# Substitutions in a minibinder against nitrile hydratase subunit beta

The target was nitrile hydratase subunit beta from *Paenibacillus*.

Target sequence: MNRIFNHLEQVDLIGKLADMKEQHYRQTVLISALLELLIEKGQLTHSELENKLVQLDAINPDPIYPKQ

Starting binder sequence: SEQLQRFVDIMEEQFKEAKETGDPEKVAKKQRKIFLEEVAEAADDATLLVNIAIASQMFQDVLLGFALSQADGDDEEIDEIAEEAFKKMRRLAQ

Computed backbone of the complex, before any changes:
């Protein structure tokens, strides 16, 4: 494999990773907005959300990736 | 929940697509559209909406991890991480 010498492949991989990070960030913002709207409308409480997060942490106490 | 189960099934197929095509960004964009459709279908079911949001975030984490593994050339770790993520998502669906 000639990955260390192919400058165009390196640039392409860096660009693809940056694009994927952008999509990941956009999803995080969308989810945050949804959760905030649910709380504002009284369909979800902060306590309910915190309890859910605690439950998810207990399932994966040693994560390789961010918990959410 | 049957809706959440179908959503997870779709995401498993999308992960296979991302691996086959090598294009996790395209899959992430498609998944976001599906997410919005699932949110609209769930309507005022806040518990289901929260679980859909959690599952979607976990999937986007898997796709980002896959993109990182492409850069590092270590594909076996991502398969294990994805499998664990899908098991957790299915627990939410039960």
């Amino acid at each position: 494999m000639n990955r260390i010498f192919n400058h165009l492949e390196q640039v392409d991989l860096i660009g693809k990773l940056a694009d994927m990070k952008e999509q990941h960030y956009r999803q995080t913002v969308l989810i945050s907005a949804l959760l905030e709207l649910l709380i504002e409308k009284g369909q979800l409480t902060h306590s309910e959300l915190e309890n859910k997060l605690v439950q998810l942490d207990a399932i994966n106490p040693d994560p390789i990736y961010p918990k959410q | 929940s049957e809706q959440l189960q179908r959503f997870v099934d779709i995401m498993e197929e999308q992960f296979k697509e991302a691996k086959e095509t090598g294009d996790p960004e395209k899959v992430a964009k498609k998944q976001r559209k599906i997410f919005l459709e699932e949110v609209a279908e769930a309507a005022d079911d806040a518990t289901l909406l929260v679980n859909i949001a959690i599952a979607s975030q976990m999937f986007q984490d898997v796709l980002l991890g896959f993109a990182l593994s492409q850069a590092d050339g270590d594909d076996e770790e991502i398969d294990e991480i994805a499998e664990e993520a899908f098991k957790k998502m299915r627990r939410l669906a039960q």

All structures and effects of sequence changes described here were predicted computationally rather than measured.

## Round 1: T47D/E83R

T47D/E83R gave a better predicted binder and became the parent sequence. Neither position, in binder helices 3 and 4 respectively, held a lasting target contact before or after. Binder P24 newly met target M20, but the contacts offered no clear explanation.

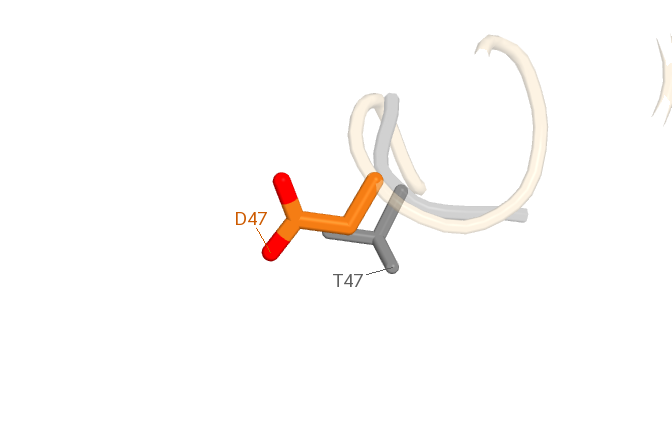
T47D, with no target residue near enough to draw; close-ups show old side chains in gray, new ones in orange and target residues in blue. In every panel, a dashed line is a polar contact in that particular model; the text goes by what most predictions agree on, which may be fewer bonds.

## Round 2: S56Y

S56Y was predicted to be strongly affinity-reducing and was dropped. Tyrosine kept this helix 3 position's hydrogen bond to target Q27 and added packing against Q27 and I31. However, binder A28 and R32 lost target Q23, and binder F35 lost I31, suggesting that the bulky ring crowded helix 2 away.

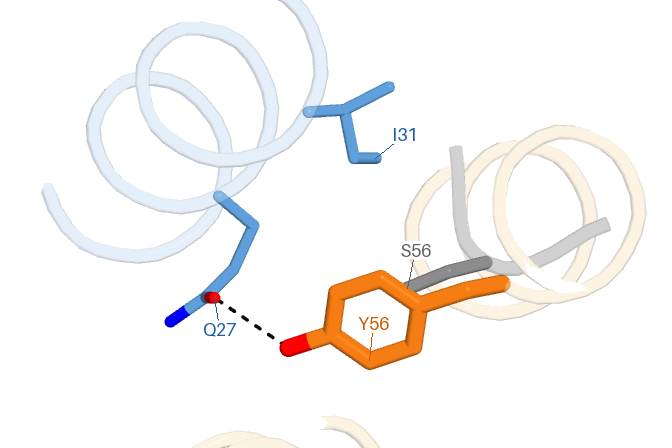
S56Y with target Q27 and I31.

## Round 3: M58L

The model indicated that M58L strengthened the interface, and it joined the parent sequence. Both side chains only grazed target L56, and binder P24 lost target M20. Leucine is less flexible than methionine and may have steadied helix 3, though the contacts did not show why it helped.

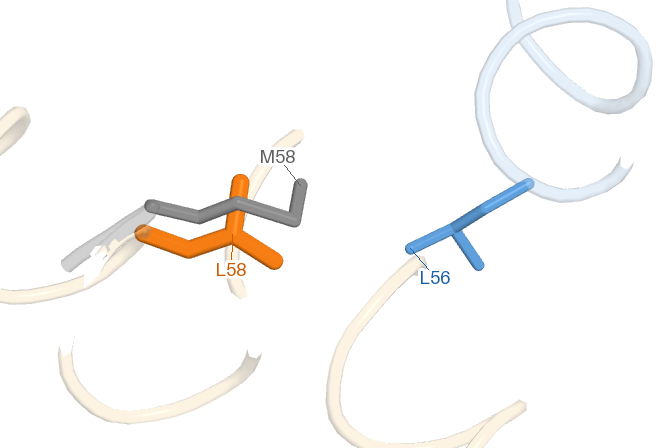
M58L with target L56.

## Round 4: E25R/N51A/A71D/I81E

E25R/N51A/A71D/I81E was expected to weaken the complex and was discarded. In helix 2, R25 replaced a repulsion from target D19 with a salt bridge, but approached the positive target K16. N51A removed a hydrogen bond to target K52, D71 put a charge near hydrophobic target L13, and position 81 stayed out of contact. These costs may together have outweighed the salt bridge.

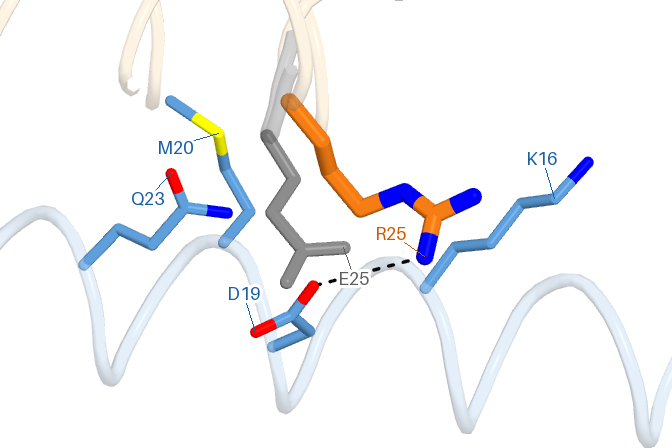
E25R with target K16, D19, M20 and Q23.

## Round 5: V50A

V50A brought essentially no change in predicted binding and was not kept. The smaller helix 3 side chain still rested against target L44 and K52. Binder D47 gained a salt bridge to K52, while binder V39 lost target L34, so gains and losses may have balanced.

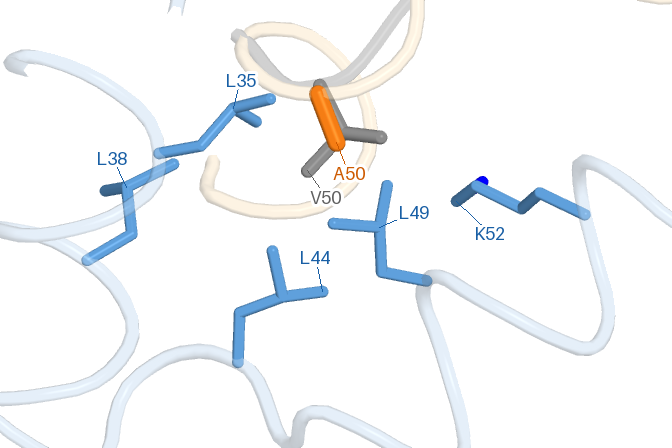
V50A with target L35, L38, L44, L49 and K52.

## Round 6: E25L/V50A/A67S/A71V

E25L/V50A/A67S/A71V was affinity-enhancing in the prediction, and all four substitutions entered the parent sequence. L25 removed the negative charge beside target D19 and lay against D19, M20 and Q23. In helix 3, V71 nestled against target L13 and L17, which alanine had only brushed, and S67 kept the contact with M20. A50 was again accompanied by binder D47 pairing with target K52.

Because V50A alone had been neutral, charge relief and fuller hydrophobic packing were plausible causes, though neither was isolated.

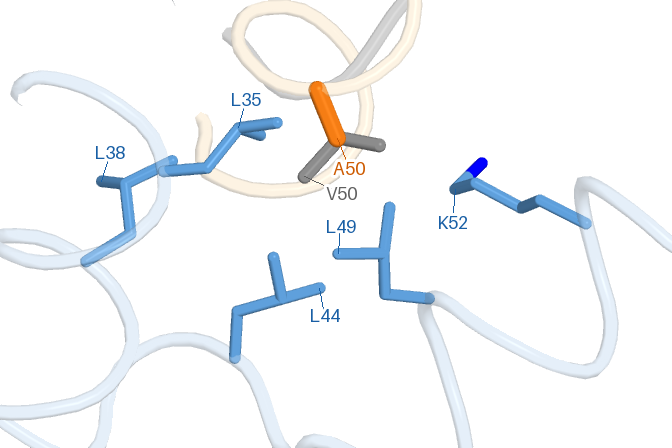
V50A with target L35, L38, L44, L49 and K52.

## Round 7: D44V/A53V/Q57I/G73M

According to the model, D44V/A53V/Q57I/G73M greatly weakened the interface, so the parent sequence stayed. In helix 3, I57 still touched target I31 but could not replace glutamine's hydrogen bond to T28. V53, although larger than alanine, loosened its contact with target L35. The loop residues V44 and M73 only skimmed target Q43 and R3, respectively. The helix 3 changes seemed the likelier causes.

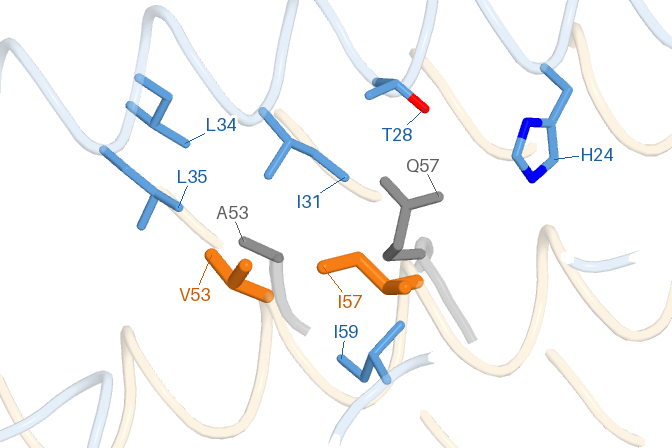
Q57I/A53V with target H24, T28, I31, L34, L35 and I59.

## Round 8: A28P/D61A/E77M/R91H

A28P/D61A/E77M/R91H was expected to weaken the complex severely and was rejected. The binder could not be placed reliably, leaving the new contacts unknown. Previously, A28 had touched target M20, D61 had hydrogen-bonded to H24, R91 had leaned on I59, and E77 had been peripheral. Proline may have distorted helix 2, and alanine could not supply aspartate's hydrogen bond.

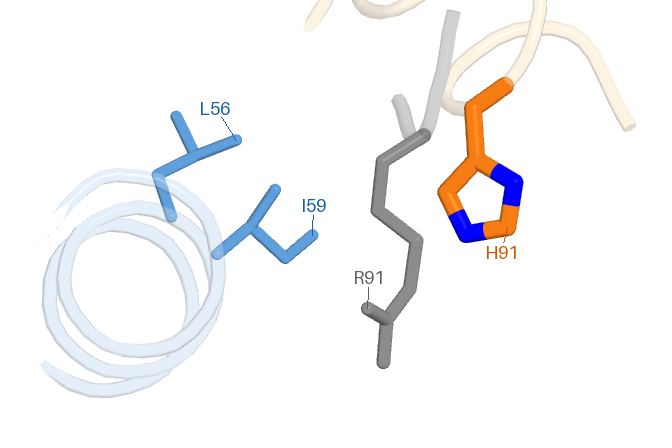
R91H with target L56 and I59.

## Round 9: A46L/Q70R

A46L/Q70R gave a far worse predicted binder and was set aside. Near the start of helix 3, L46 left target Q43 for L38, while binder L49 lost L38 and binder A50 lost target L44. Position 70 remained at the fringe of target L13. The larger leucine may have displaced its neighbours from their hydrophobic partners.

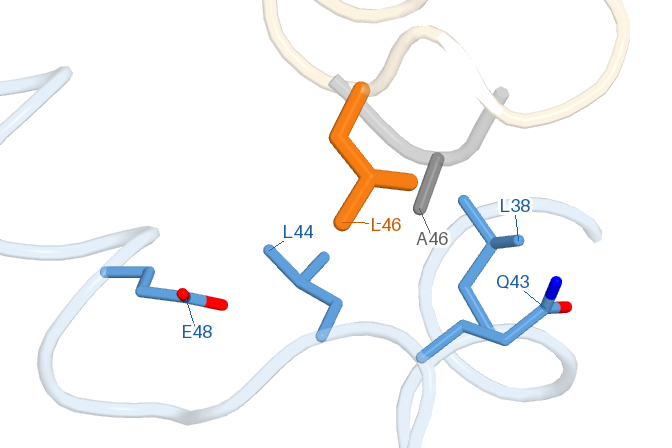
A46L with target L38, Q43, L44 and E48.

## Round 10: K30E/R32E

K30E/R32E was computed to be affinity-neutral and was not adopted. Binder position 30 stayed away from the target. R32 had hydrogen-bonded to target Q27 and the R26 backbone despite sharing R26's charge; E32 instead formed a salt bridge with R26 and a hydrogen bond to Q23. Binder F35 and L36 lost target L30, perhaps cancelling the electrostatic benefit.

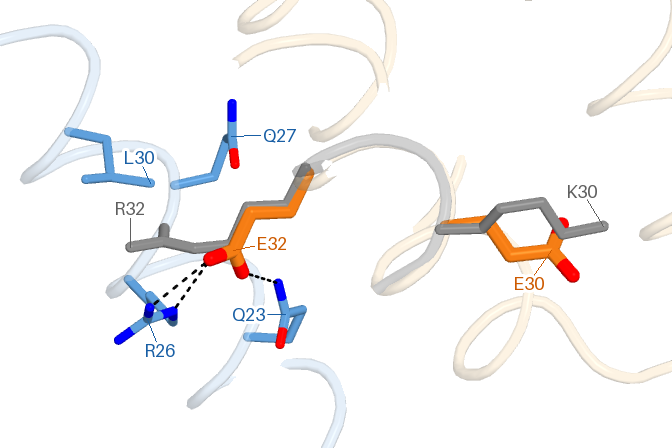
R32E/K30E with target Q23, R26, Q27 and L30.

## Round 11: L36I/D44E/A50E/E77M

In the model, L36I/D44E/A50E/E77M left the interface about as strong, and the parent sequence was retained. E50 reached target L49 and formed a salt bridge with K52, but binder D47 lost its own, apparently just exchanging the lysine's partner. I36 preserved contact with target L30, E44 remained marginal, and M77 lost a faint contact with the target's terminal loop.

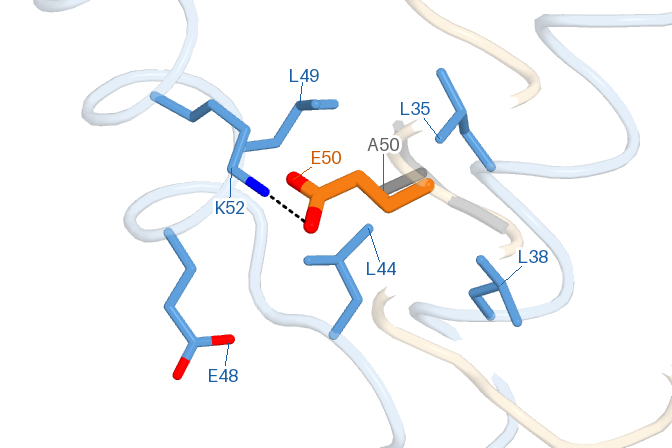
A50E with target L35, L38, L44, E48, L49 and K52.

## Round 12: K30E

K30E was expected to leave the complex essentially unchanged and was not carried forward. Neither side chain at this helix 2 position engaged the target. This suggested that it had not been hiding a substantial effect of R32E in round 10.

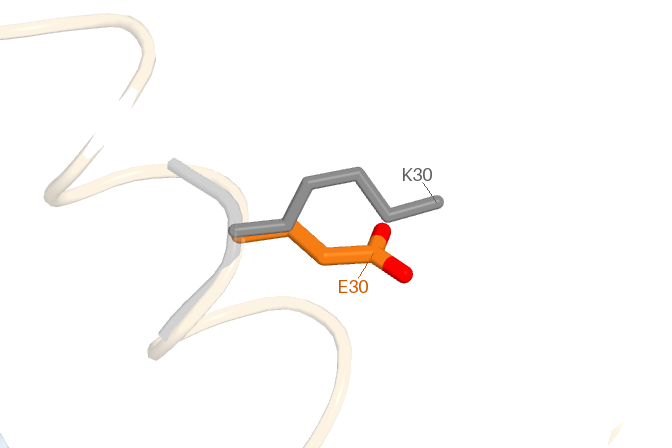
K30E, with no target residue near enough to draw.

## Round 13: A50F/I54Y/Q70E/K88R

A50F/I54Y/Q70E/K88R produced a much poorer predicted binder and was discarded. F50 left target L44 and spread over L49, K52, L53 and L56, while Y54 shifted from K52 and L53 to L56 and a hydrogen bond with N60. In helix 4, R88 gave up target L56 and the D57 salt bridge for contacts farther along the chain. E70 stayed peripheral.

Binder N51 and A53 also lost target K52 and L35, respectively. Two aromatic rings on neighbouring helical turns may have been too bulky to preserve the fit.

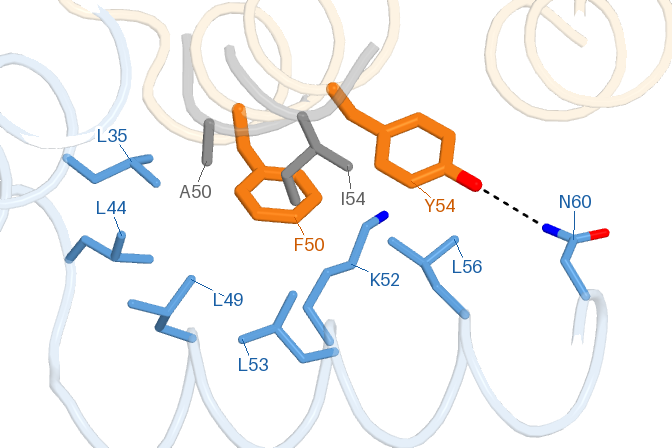
A50F/I54Y with target L35, L44, L49, K52, L53, L56 and N60.

## Round 14: R32E/D44G

R32E/D44G was predicted to be affinity-neutral and was not kept. As in round 10, E32 paired with target R26 while binder F35 and L36 lost target L30, suggesting the same trade. G44 gave up only a glancing loop contact with target Q43.

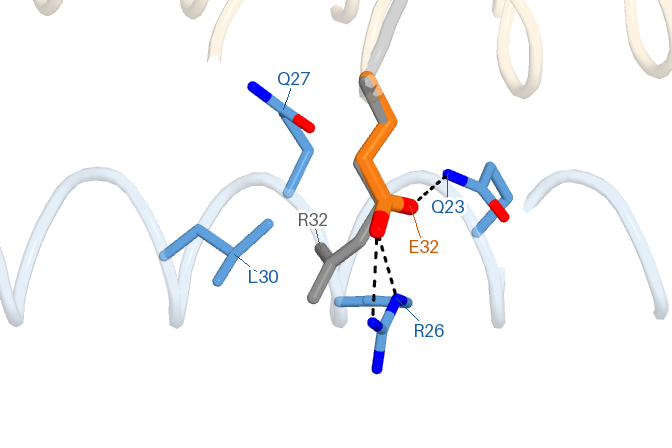
R32E with target Q23, R26, Q27 and L30.

## Round 15: L36M/S56P/V71I/I81V

The model indicated that L36M/S56P/V71I/I81V sharply weakened the interface, and it was dropped. No dependable binding arrangement emerged. In the parent sequence, L36 had touched target L30, V71 had met L13 and L17, and I81 had met I64. Those swaps were conservative, so suspicion fell on P56, which removed the hydroxyl available to target Q27 and could have kinked helix 3.

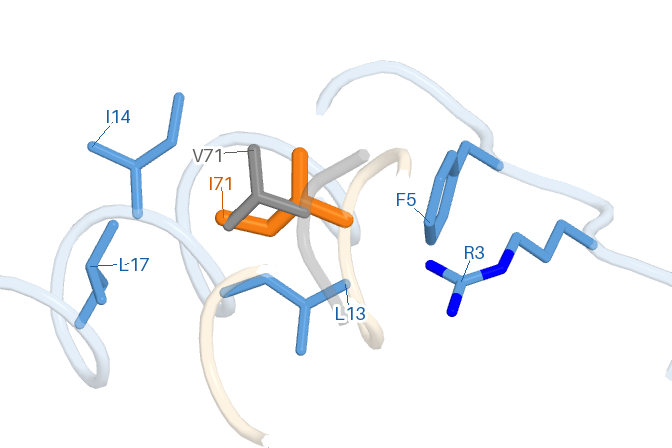
V71I with target R3, F5, L13, I14 and L17.

## Round 16: I54E/L63I/E77D/E84D

I54E/L63I/E77D/E84D was expected to weaken the complex greatly and was rejected. The binder's placement was again too uncertain to interpret. I54 had lain against target K52 and L53, where glutamate would offer less hydrophobic surface. Shortening E84 may have broken its hydrogen bond to target N60. Binder L63 and E77 had made only light contacts.

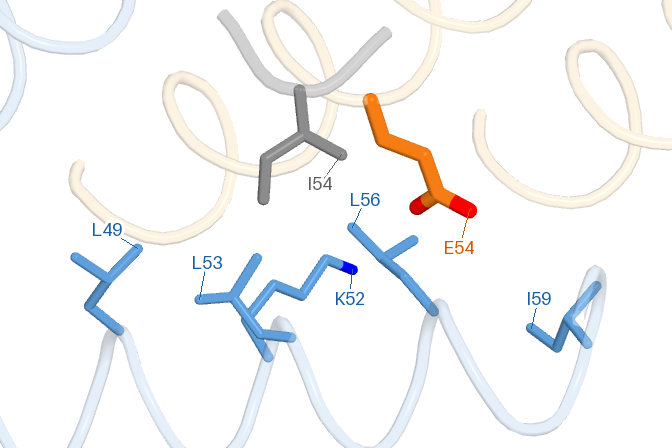
I54E with target L49, K52, L53, L56 and I59.

## Round 17: S69L

S69L gave a far worse predicted binder and was not adopted. Neither residue at this helix 3 position maintained a target contact, yet binder L25, R32 and F35 lost packing against target Q23, Q27 and I31, respectively. Leucine may have shifted the binder's helices, but the direct contacts left the cause unresolved.

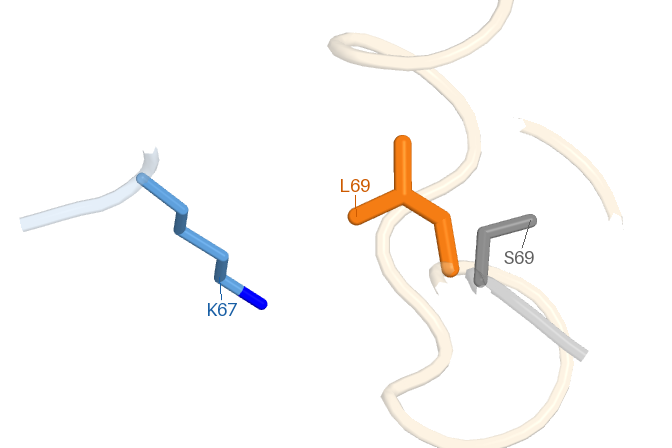
S69L with target K67.

## The resulting design

The best design came from round 6 and carried E25L/T47D/V50A/M58L/A67S/A71V/E83R. It was predicted to bind far better than the starting sequence, with a confidently modelled interface.

Final binder sequence: SEQLQRFVDIMEEQFKEAKETGDPLKVAKKQRKIFLEEVAEAADDADLLANIAIASQLFQDVLLGFSLSQVDGDDEEIDEIAREAFKKMRRLAQ

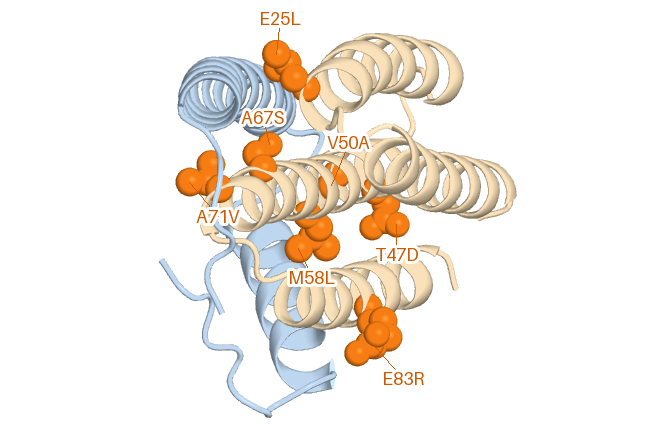
The final complex, with the target in pale blue, the binder in pale orange and side chains differing from the start as orange spheres.

## What this target wants from a binder

The predictions favored hydrophobic side chains of fitting size along the target's helices. Binder L68 and V71 covered target L13 and L17, and the uncharged L25 lay beside target D19 and M20. Binder F35, L36 and V39 met target L30, I31 and L34, while binder L49, A53 and I54 met target L38, L35 and L53.

The favored designs also kept polar partners: binder S56, Q57, D61, N51 and E84 for target Q27, T28, H24, K52 and N60, respectively. Binder K88 paired with target D57, and binder D47 with K52. Position 32 accepted arginine or glutamate, and position 50 accepted valine, alanine or glutamate, with no clear predicted reward for an added salt bridge alone.

The clearest predicted things to avoid were tyrosine at binder position 56 and leucine at 69, each tested singly. Grouped substitutions also argued, less directly, against enlarging positions 46 and 53, placing aromatics at 50 and 54, putting proline within helices, and removing established hydrogen bonds.